# Substitutions in a nanobody designed against shikimate kinase

The target is shikimate kinase from Eubacteriales.

Target sequence: MNHIVLIGFMGCGKTSVGKRLAKRLDLTFVDTDEMIEQKMGMSVSDIFAGFGETYFRQLETEAIKELSETSSPCVISVGGGLPVQSQNKPYLRNMGKVIFLTATVDVLAERLETDTSRPMLQGGDLRKKIISLMEEREEAYREAADLEVDTSRQSFGKIIEKIVENLD

Starting nanobody, numbered sequentially along the chain: QVQLQESGGGLVQPGGSLRLSCAASGSIDNFLLVGWYRQAPGKQRELVAAILPSDTPGYADSVKGRFTISRDNAKNTVYLQMNSLKPEDTAVYYCTANRGFNPDNYWGQGTQVTVSS

Predicted starting complex, target first:
Amino acid sequence: MNHIVLIGFMGCGKTSVGKRLAKRLDLTFVDTDEMIEQKMGMSVSDIFAGFGETYFRQLETEAIKELSETSSPCVISVGGGLPVQSQNKPYLRNMGKVIFLTATVDVLAERLETDTSRPMLQGGDLRKKIISLMEEREEAYREAADLEVDTSRQSFGKIIEKIVENLD
Amino acid sequence: QVQLQESGGGLVQPGGSLRLSCAASGSIDNFLLVGWYRQAPGKQRELVAAILPSDTPGYADSVKGRFTISRDNAKNTVYLQMNSLKPEDTAVYYCTANRGFNPDNYWGQGTQVTVSS
């Protein structure tokens, strides 16, 4: 498959970069969290609260499985927890180019300060939760990725150019 | 392949109770979502309650504390106990079972619930 998959911590810019990249390459943009929300008729936050994390992870696996069977190339933004789950690794390996978008803790905290849509970040010190989750997930992101691109204090034009230059 | 048949709908006064049943023609153990949607006139279909493969229930905020979903896997049947019913609960209630995002969605014919004086 010739998909372009964006992975990374929440707030790293997967959606904004993904939409711009898709527009640049004349490809469809897909977001796995949006697929799930449309199927359930509920926000991700409400799914966590009502059904729990385990059920949400099952939905994520079904979403990435369906996309792995899609022949038309897409730019795909995946939820931050999706690459961490071992059951999703085979699908990610067969998708195409996997790009890890990185950002500093300070940048992530600024972007996420007022966002209540992220169940994994609710309750307690936001910065501590970001650091803890990044440390937990970093190895999985690097293992899955073909390319790392830093989004901290970079223009979208520069980020997109760096990605496009490395799609060979 | 799997057929779903709802029963138990009807007319009830505000504050009353109803129990909906959904009998499946085959196993529903490994479905991602087994549960109930409802659609009121002029409204979008909305998820009311669903039960995970682990038997953990989930509910829409509008029904939490009033509705209880359960299932009996030996009978391939899903139940929705509806208590403290309000006029706003008036809708056609559909049993549904989903294997995933592909169009293997199974739906019942629907059962009318009317909460009215």
């Amino acid at each position: 498959m010739n998909h372009i998959v964006l992975i990374g911590f929440m707030g790293c810019g997967k959606t904004s970069v993904g939409k711009r990249l898709a527009k640049r390459l004349d490809l469809t943009f897909v977001d796995t969290d949006e697929m799930i929300e449309q199927k359930m008729g509920m926000s991700v936050s409400d799914i966590f609260a009502g059904f729990g994390e385990t059920y949400f992870r099952q939905l994520e696996t079904e979403a990435i499985k369906e996309l792995s069977e899609t022949s038309s190339p897409c730019v795909i933004s995946v939820g931050g927890g999706l690459p961490v789950q071992s059951q999703n690794k085979p699908y990610l390996r067969n998708m195409g180019k996997v790009i890890f978008l990185t950002a500093t803790v300070d940048v992530l905290a600024e972007r996420l300060e007022t966002d209540t849509s992220r169940p994994m970040l609710q309750g307690g010190d936001l910065r501590k939760k970001i650091i803890s989750l990044m440390e937990e997930r970093e190895e999985a992101y690097r293992e899955a990725a073909d390319l790392e691109v830093d989004t901290s204090r970079q223009s979208f034009g520069k980020i997109i150019e760096k990605i496009v230059e490395n799609l060979d | 392949q799997v057929q779903l048949q709802e029963s138990g709908g009807g007319l009830v006064q505000p504050g009353g109770s109803l129990r909906l049943s959904c009998a499946a023609s085959g196993s529903i153990d490994n479905f991602l979502l087994v549960g109930w949607y409802r659609q009121a006139p002029g409204k979008q279909r909305e998820l009311v309650a669903a039960i995970l493969p682990s038997d953990t229930p989930g509910y829409a905020d509008s029904v939490k504390g009033r509705f209880t979903i359960s299932r009996d896997n030996a009978k391939n049947t899903v139940y929705l106990q509806m208590n403290s019913l309000k006029p706003e609960d008036t809708a056609v209630y559909y049993c549904t079972a989903n294997r995933g995002f592909n169009p293997d969605n199974y739906w019942g014919q629907g059962t009318q619930v009317t909460v009215s004086s």

All structures and binding outcomes here are computed predictions, not measurements.

## L33->Y

Problem: Binder L33, in CDR1, rests against target M40. Would L33->Y hurt how this binder sticks?

Solution: Yes, it is predicted to hurt. The variant cannot be placed reliably on the target. Tyrosine may be too bulky for the space beside the methionine.

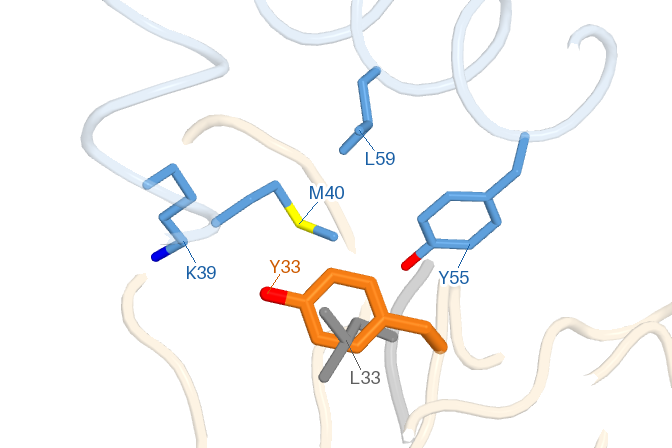
L33->Y laid onto the earlier pose, with the old side chain gray, the new one orange, and target K39, M40, Y55 and L59 blue. Each close-up shows one of several predicted models, with close polar atoms joined by dashes; the text counts only contacts that most of the models share.

## L52->G/G100->D

Problem: Binder L52, in CDR2, lies against target Y55, while the backbone of CDR3's G100 hydrogen-bonds to target K39. Would swapping the baseline for L52->G/G100->D improve our hit?

Solution: No, a large setback is predicted, with no dependable binding arrangement. Losing leucine's hydrophobic surface or adding a charge could be responsible; the pair does not separate them.

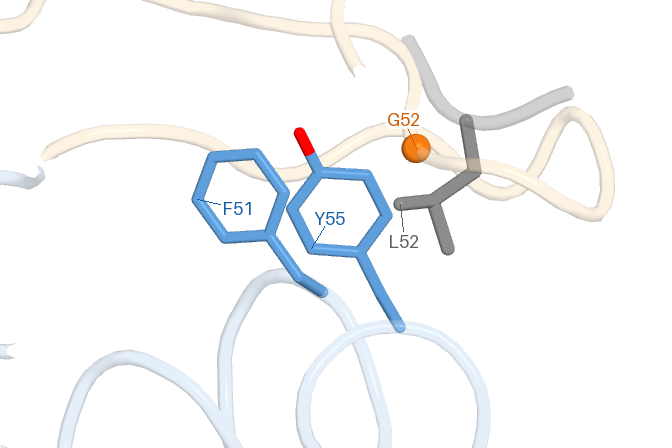
L52->G laid onto the earlier pose, beside target F51 and Y55.

## G58->N

Problem: Binder G58, in CDR2, grazes target F51. Does G58->N do anything to binding?

Solution: Yes, it greatly weakens predicted binding and leaves the binder's placement uncertain. This spot may need glycine's small size or its unusual backbone freedom.

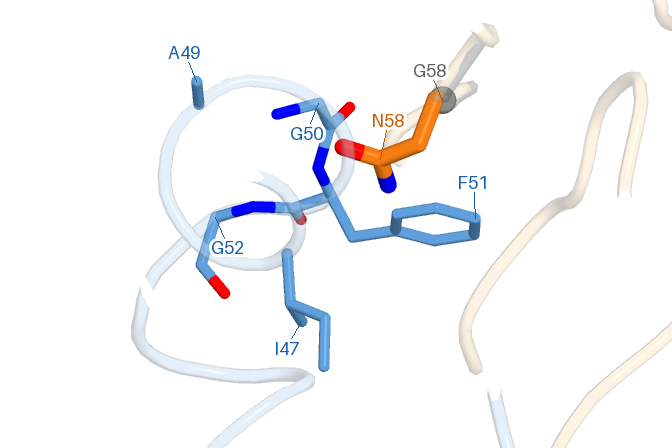
G58->N laid onto the earlier pose, near target I47, A49, G50, F51 and G52.

## L32->T

Problem: Binder L32, in CDR1, leans on E62 in a target helix. Would L32->T hurt binding?

Solution: Yes, it is expected to hurt, and no clear pose emerges. The shorter, more polar threonine probably covers the glutamate's carbon stem less well.

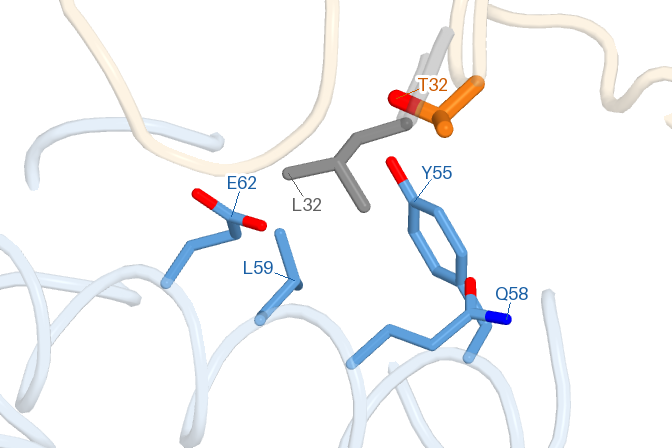
L32->T beside target Y55, Q58, L59 and E62.

## Y59->N/G100->S

Problem: Binder Y59, in CDR2, brushes target G50, and binder G100 bonds through its backbone to target K39. Would moving to Y59->N/G100->S improve our hit?

Solution: Yes, an improvement is predicted, and this becomes the baseline. Binder N59 lightly touches target G50 and F51, and S100 keeps the backbone bond. Binder T56 now meets target Y55, and binder N102 gains a backbone bond to target K39. Both loops may settle better, but this variant alone cannot credit either substitution.

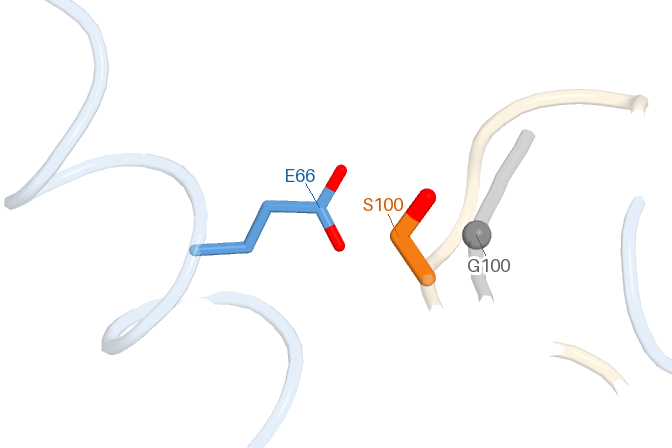
G100->S near target E66, with the old binder laid onto the new pose.

## N102->S

Problem: Binder N102, in CDR3, hydrogen-bonds through its backbone to target K39. Does N102->S affect binding at all?

Solution: Yes, it strengthens predicted binding and is carried forward. Serine keeps that bond, binder A50 gains a backbone bond to target Y55, and binder N98 settles against target K39. With the gains appearing elsewhere, the smaller side chain plausibly lets the binder seat more closely.

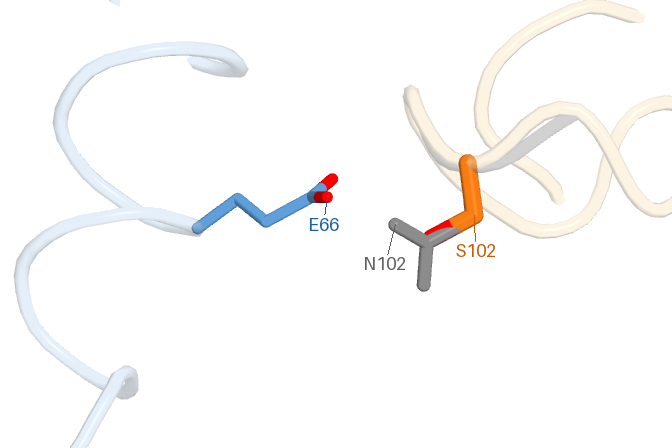
N102->S beside target E66.

## T56->A

Problem: Binder T56, in CDR2, sits against target Y55. Would T56->A hurt the binder's hold?

Solution: Yes, it is predicted to hurt. Alanine only skims target Y55 and Q58, suggesting that threonine's extra bulk is needed to reach this helix.

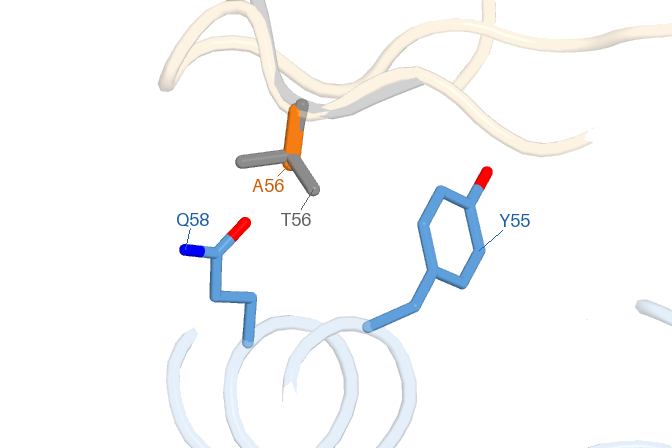
T56->A beside target Y55 and Q58.

## F101->I

Problem: Binder F101, in CDR3, nestles among target M35, I36, K39, E62, A63 and E66, with a backbone bond to E66. Would replacing the baseline with F101->I be an improvement?

Solution: No, the computed setback is large. Isoleucine contacts target M35, L59, E62 and A63 and makes a backbone bond to K39, but loses the packing against I36, K39 and E66. New hydrogen bonds elsewhere do not compensate. A broad aromatic ring probably fills this space between helices better than a compact, branched chain.

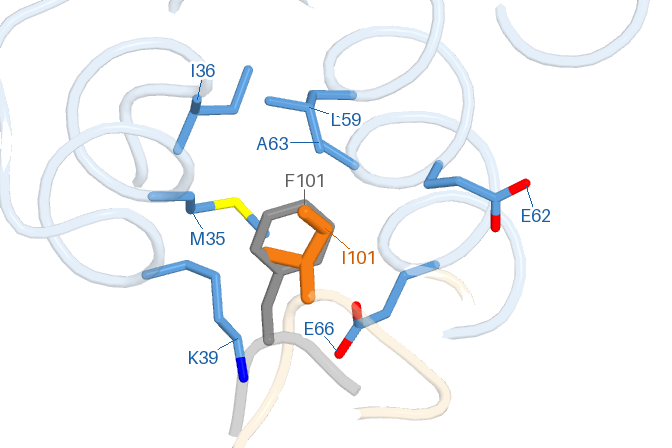
F101->I among target M35, I36, K39, L59, E62, A63 and E66.

## S100->N

Problem: Binder S100, in CDR3, offers a backbone hydrogen bond to target K39. Does S100->N make any difference?

Solution: Yes, modelled binding weakens. Asparagine only brushes target K39 and E66, and bonds from binder A50 to target Y55 and binder K64 to target A49 disappear. The larger side chain may push the loop out of position.

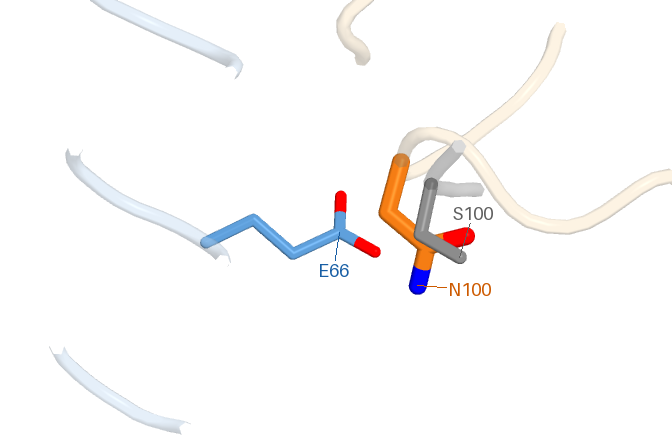
S100->N beside target E66.

## L52->M

Problem: Binder L52, in CDR2, now lies across target Y55, Q58 and L59. Would L52->M hurt binding?

Solution: Yes, it is expected to hurt. Methionine reaches the same residues, but binder L47, A50 and N98 lose contacts with target M42, Y55 and K39, respectively. Leucine's branched shape may seat the binder in a way that hydrophobicity alone cannot.

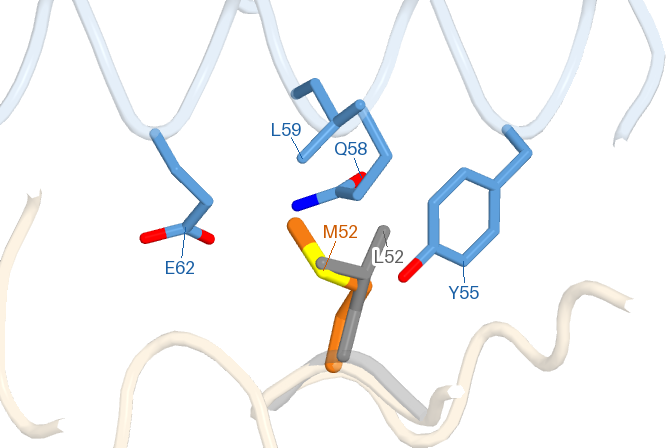
L52->M beside target Y55, Q58, L59 and E62.

## S54->K/N105->K

Problem: Binder S54, in CDR2, grazes target Q58, and binder N105, in CDR3, hydrogen-bonds to target K39. Would adopting S54->K/N105->K improve our hit?

Solution: No, a major setback is predicted. Binder K54 finds no steady partner, and K105 loses the hydrogen bond, scarcely reaching target K39. Repulsion between those lysines is plausible, though neither substitution is tested alone.

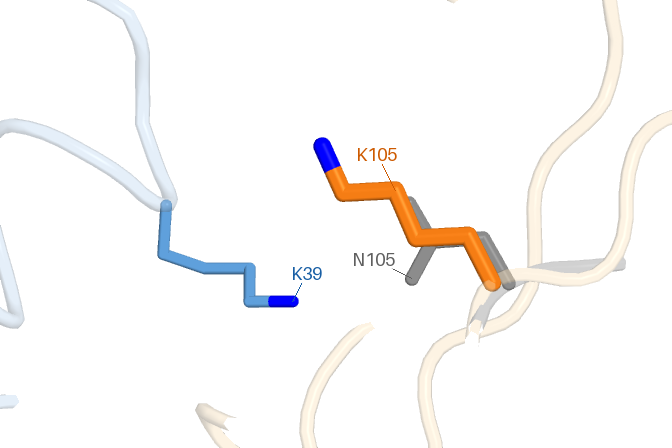
N105->K beside target K39.

## G58->A

Problem: Binder G58, in CDR2, lightly touches target F51 and Y55. Does G58->A do anything to binding?

Solution: Yes, predicted binding falls sharply, and no reliable pose remains. Even a methyl group fares badly, as asparagine does, which suggests a tight space or a backbone shape suited to glycine.

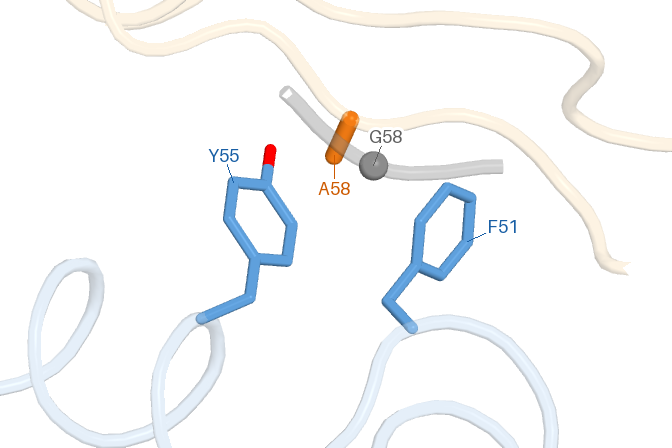
G58->A beside target F51 and Y55.

## N59->V

Problem: In the baseline, binder N59 of CDR2 shares a backbone-to-backbone hydrogen bond with target F51. Would N59->V hurt how the binder sticks?

Solution: Yes, it is predicted to hurt badly. The bond disappears, leaving faint contact with target G50 and F51. Side chains influence backbone shape, and valine may disfavor the shape this bond needs.

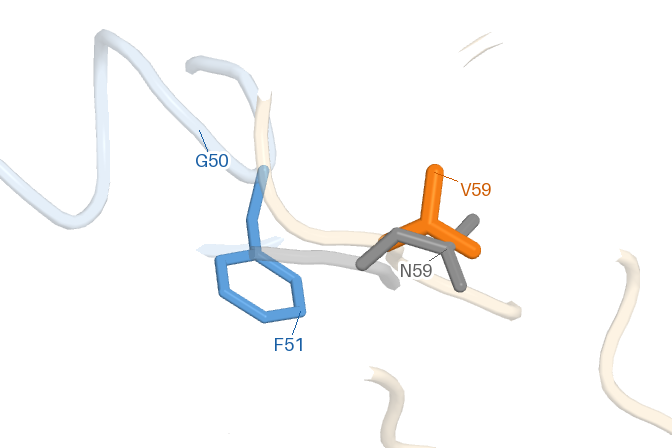
N59->V beside target G50 and F51.

## L32->D

Problem: Binder L32, in CDR1, still rests on target E62. Would trading the baseline for L32->D improve our hit?

Solution: No, a large setback is expected, with no trustworthy placement. Like threonine, aspartate gives up nonpolar surface. Its negative charge beside the target glutamate may explain the heavier penalty.

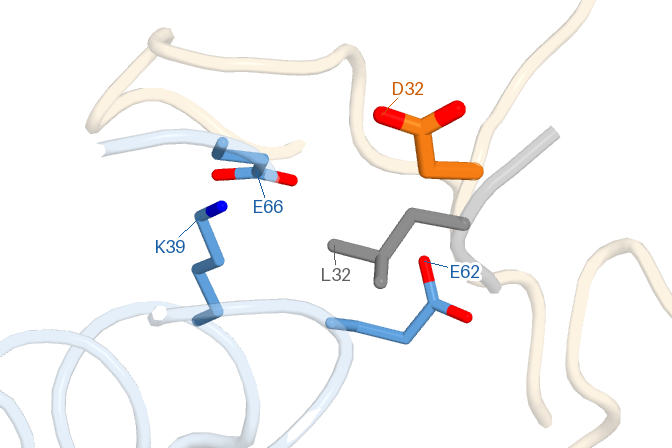
L32->D near target K39, E62 and E66.

## N59->Y

Problem: Binder N59 pairs its backbone with that of target F51. Does N59->Y, restoring the starting CDR2 residue, change binding?

Solution: Yes, it greatly weakens computed binding. Tyrosine merely skims target G50 and F51, and binder L47, A50 and N98 also lose contacts. This reversal shows that asparagine matters in the present baseline, probably by supporting the backbone pairing.

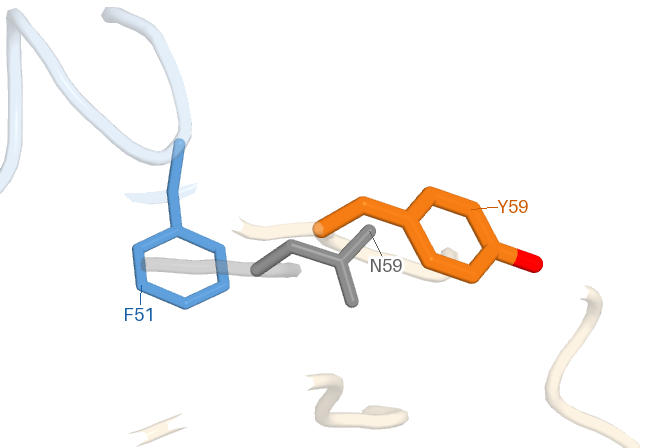
N59->Y beside target F51.

## L52->H/T56->Y

Problem: In CDR2, binder L52 covers target Y55, Q58 and L59, while binder T56 meets the same tyrosine. Would L52->H/T56->Y hurt binding?

Solution: Yes, severe harm is predicted, and the pose becomes uncertain. The new rings may crowd the target helix, but their separate effects are unknown.

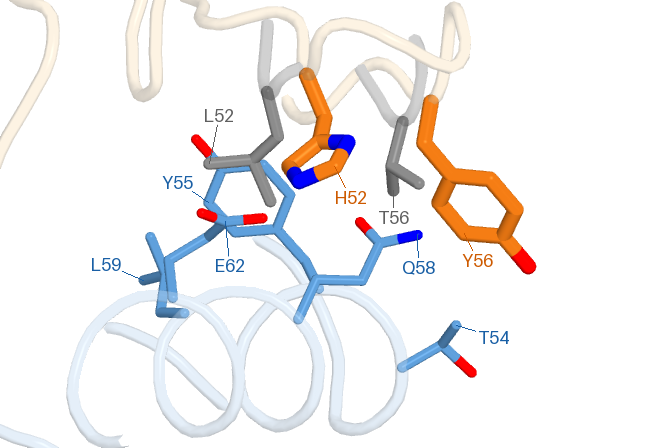
L52->H/T56->Y near target T54, Y55, Q58, L59 and E62.

## P103->G

Problem: Binder P103, in CDR3, makes only glancing contact with target K39. Would switching to P103->G improve our hit?

Solution: Yes, it is a predicted improvement and becomes the baseline. Glycine's backbone bonds to target K39, while binder S102 trades that partner for backbone and side-chain bonds to target E66. Binder F101 adds contact with target L59, although binder N98 loses its hydrogen bond to target K39. Removing proline's rigid ring probably lets the loop rearrange.

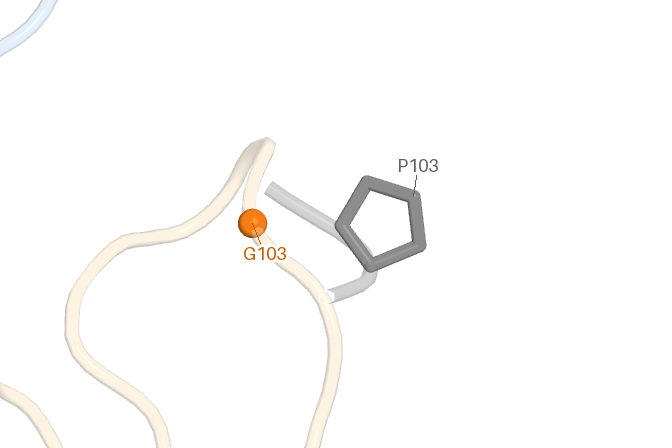
P103->G with the old binder laid onto the new pose and no target residue close enough to draw.

## N59->R

Problem: Binder N59, in CDR2, retains its backbone bond with target F51. Does N59->R do anything to binding?

Solution: Yes, it weakens predicted binding. Arginine only grazes target G50 and F51. Binder Y37 gains a bond to the backbone of target M40, but binder L33, L47 and A50 lose contacts. As with valine and tyrosine, the lost backbone pairing is a likely cause.

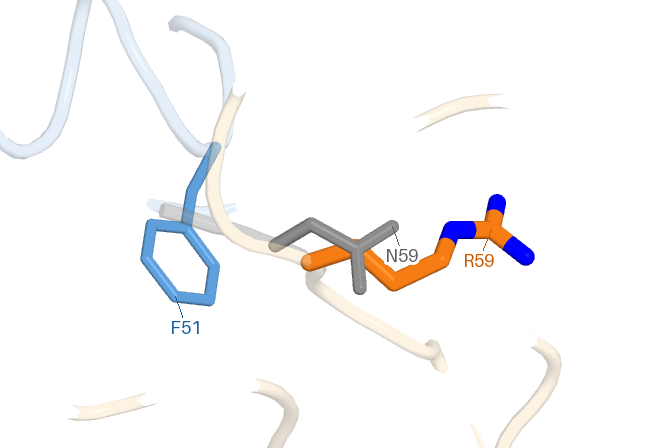
N59->R beside target F51.

## What this target wants from a binder

The best design carries Y59->N/G100->S/N102->S/P103->G. It is predicted to bind far better than the start, with a confidently modelled interface.

Final sequence: QVQLQESGGGLVQPGGSLRLSCAASGSIDNFLLVGWYRQAPGKQRELVAAILPSDTPGNADSVKGRFTISRDNAKNTVYLQMNSLKPEDTAVYYCTANRSFSGDNYWGQGTQVTVSS

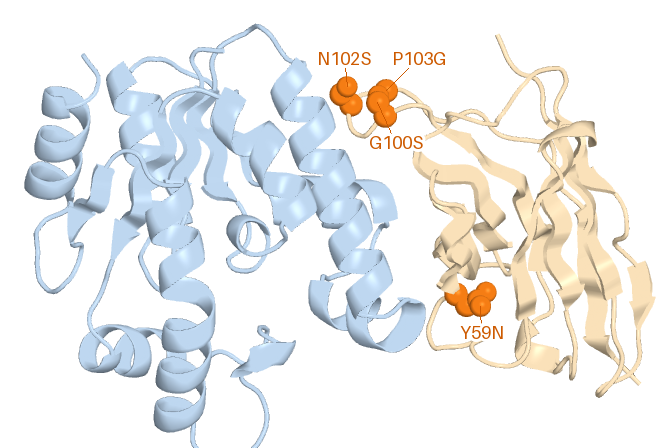
The final complex, with the target pale blue, the binder pale orange and side chains that differ from the start as orange spheres.

In CDR3, the predictions favor an aromatic F101 lodged between the target helices bearing K39 and E62. Around it they favor small residues, S100, S102 and G103, whose backbones bond to target K39 or E66. A neutral binder N105 also bonds to that lysine.

In CDR2, they favor branched L52 and T56 against target Y55 and Q58, glycine at 58, and asparagine at 59 for backbone pairing with target F51. In CDR1, leucines at 32 and 33 are preferred, lying against target E62 and K39, whose carbon stems offer nonpolar surface despite their charges. Framework L47 covers target M40, M42 and F51, while binder D61 and K64 meet the target around A49, though none of these is varied.

The predictions argue against side chains at binder position 58, short polar or acidic residues at 32, tyrosine at 33, growth beyond serine at 100, and smaller residues at 56 or 101. Every replacement tried for L52 or N59 also fares worse. Lysines at 54 and 105 are disfavored together, with their individual effects unresolved.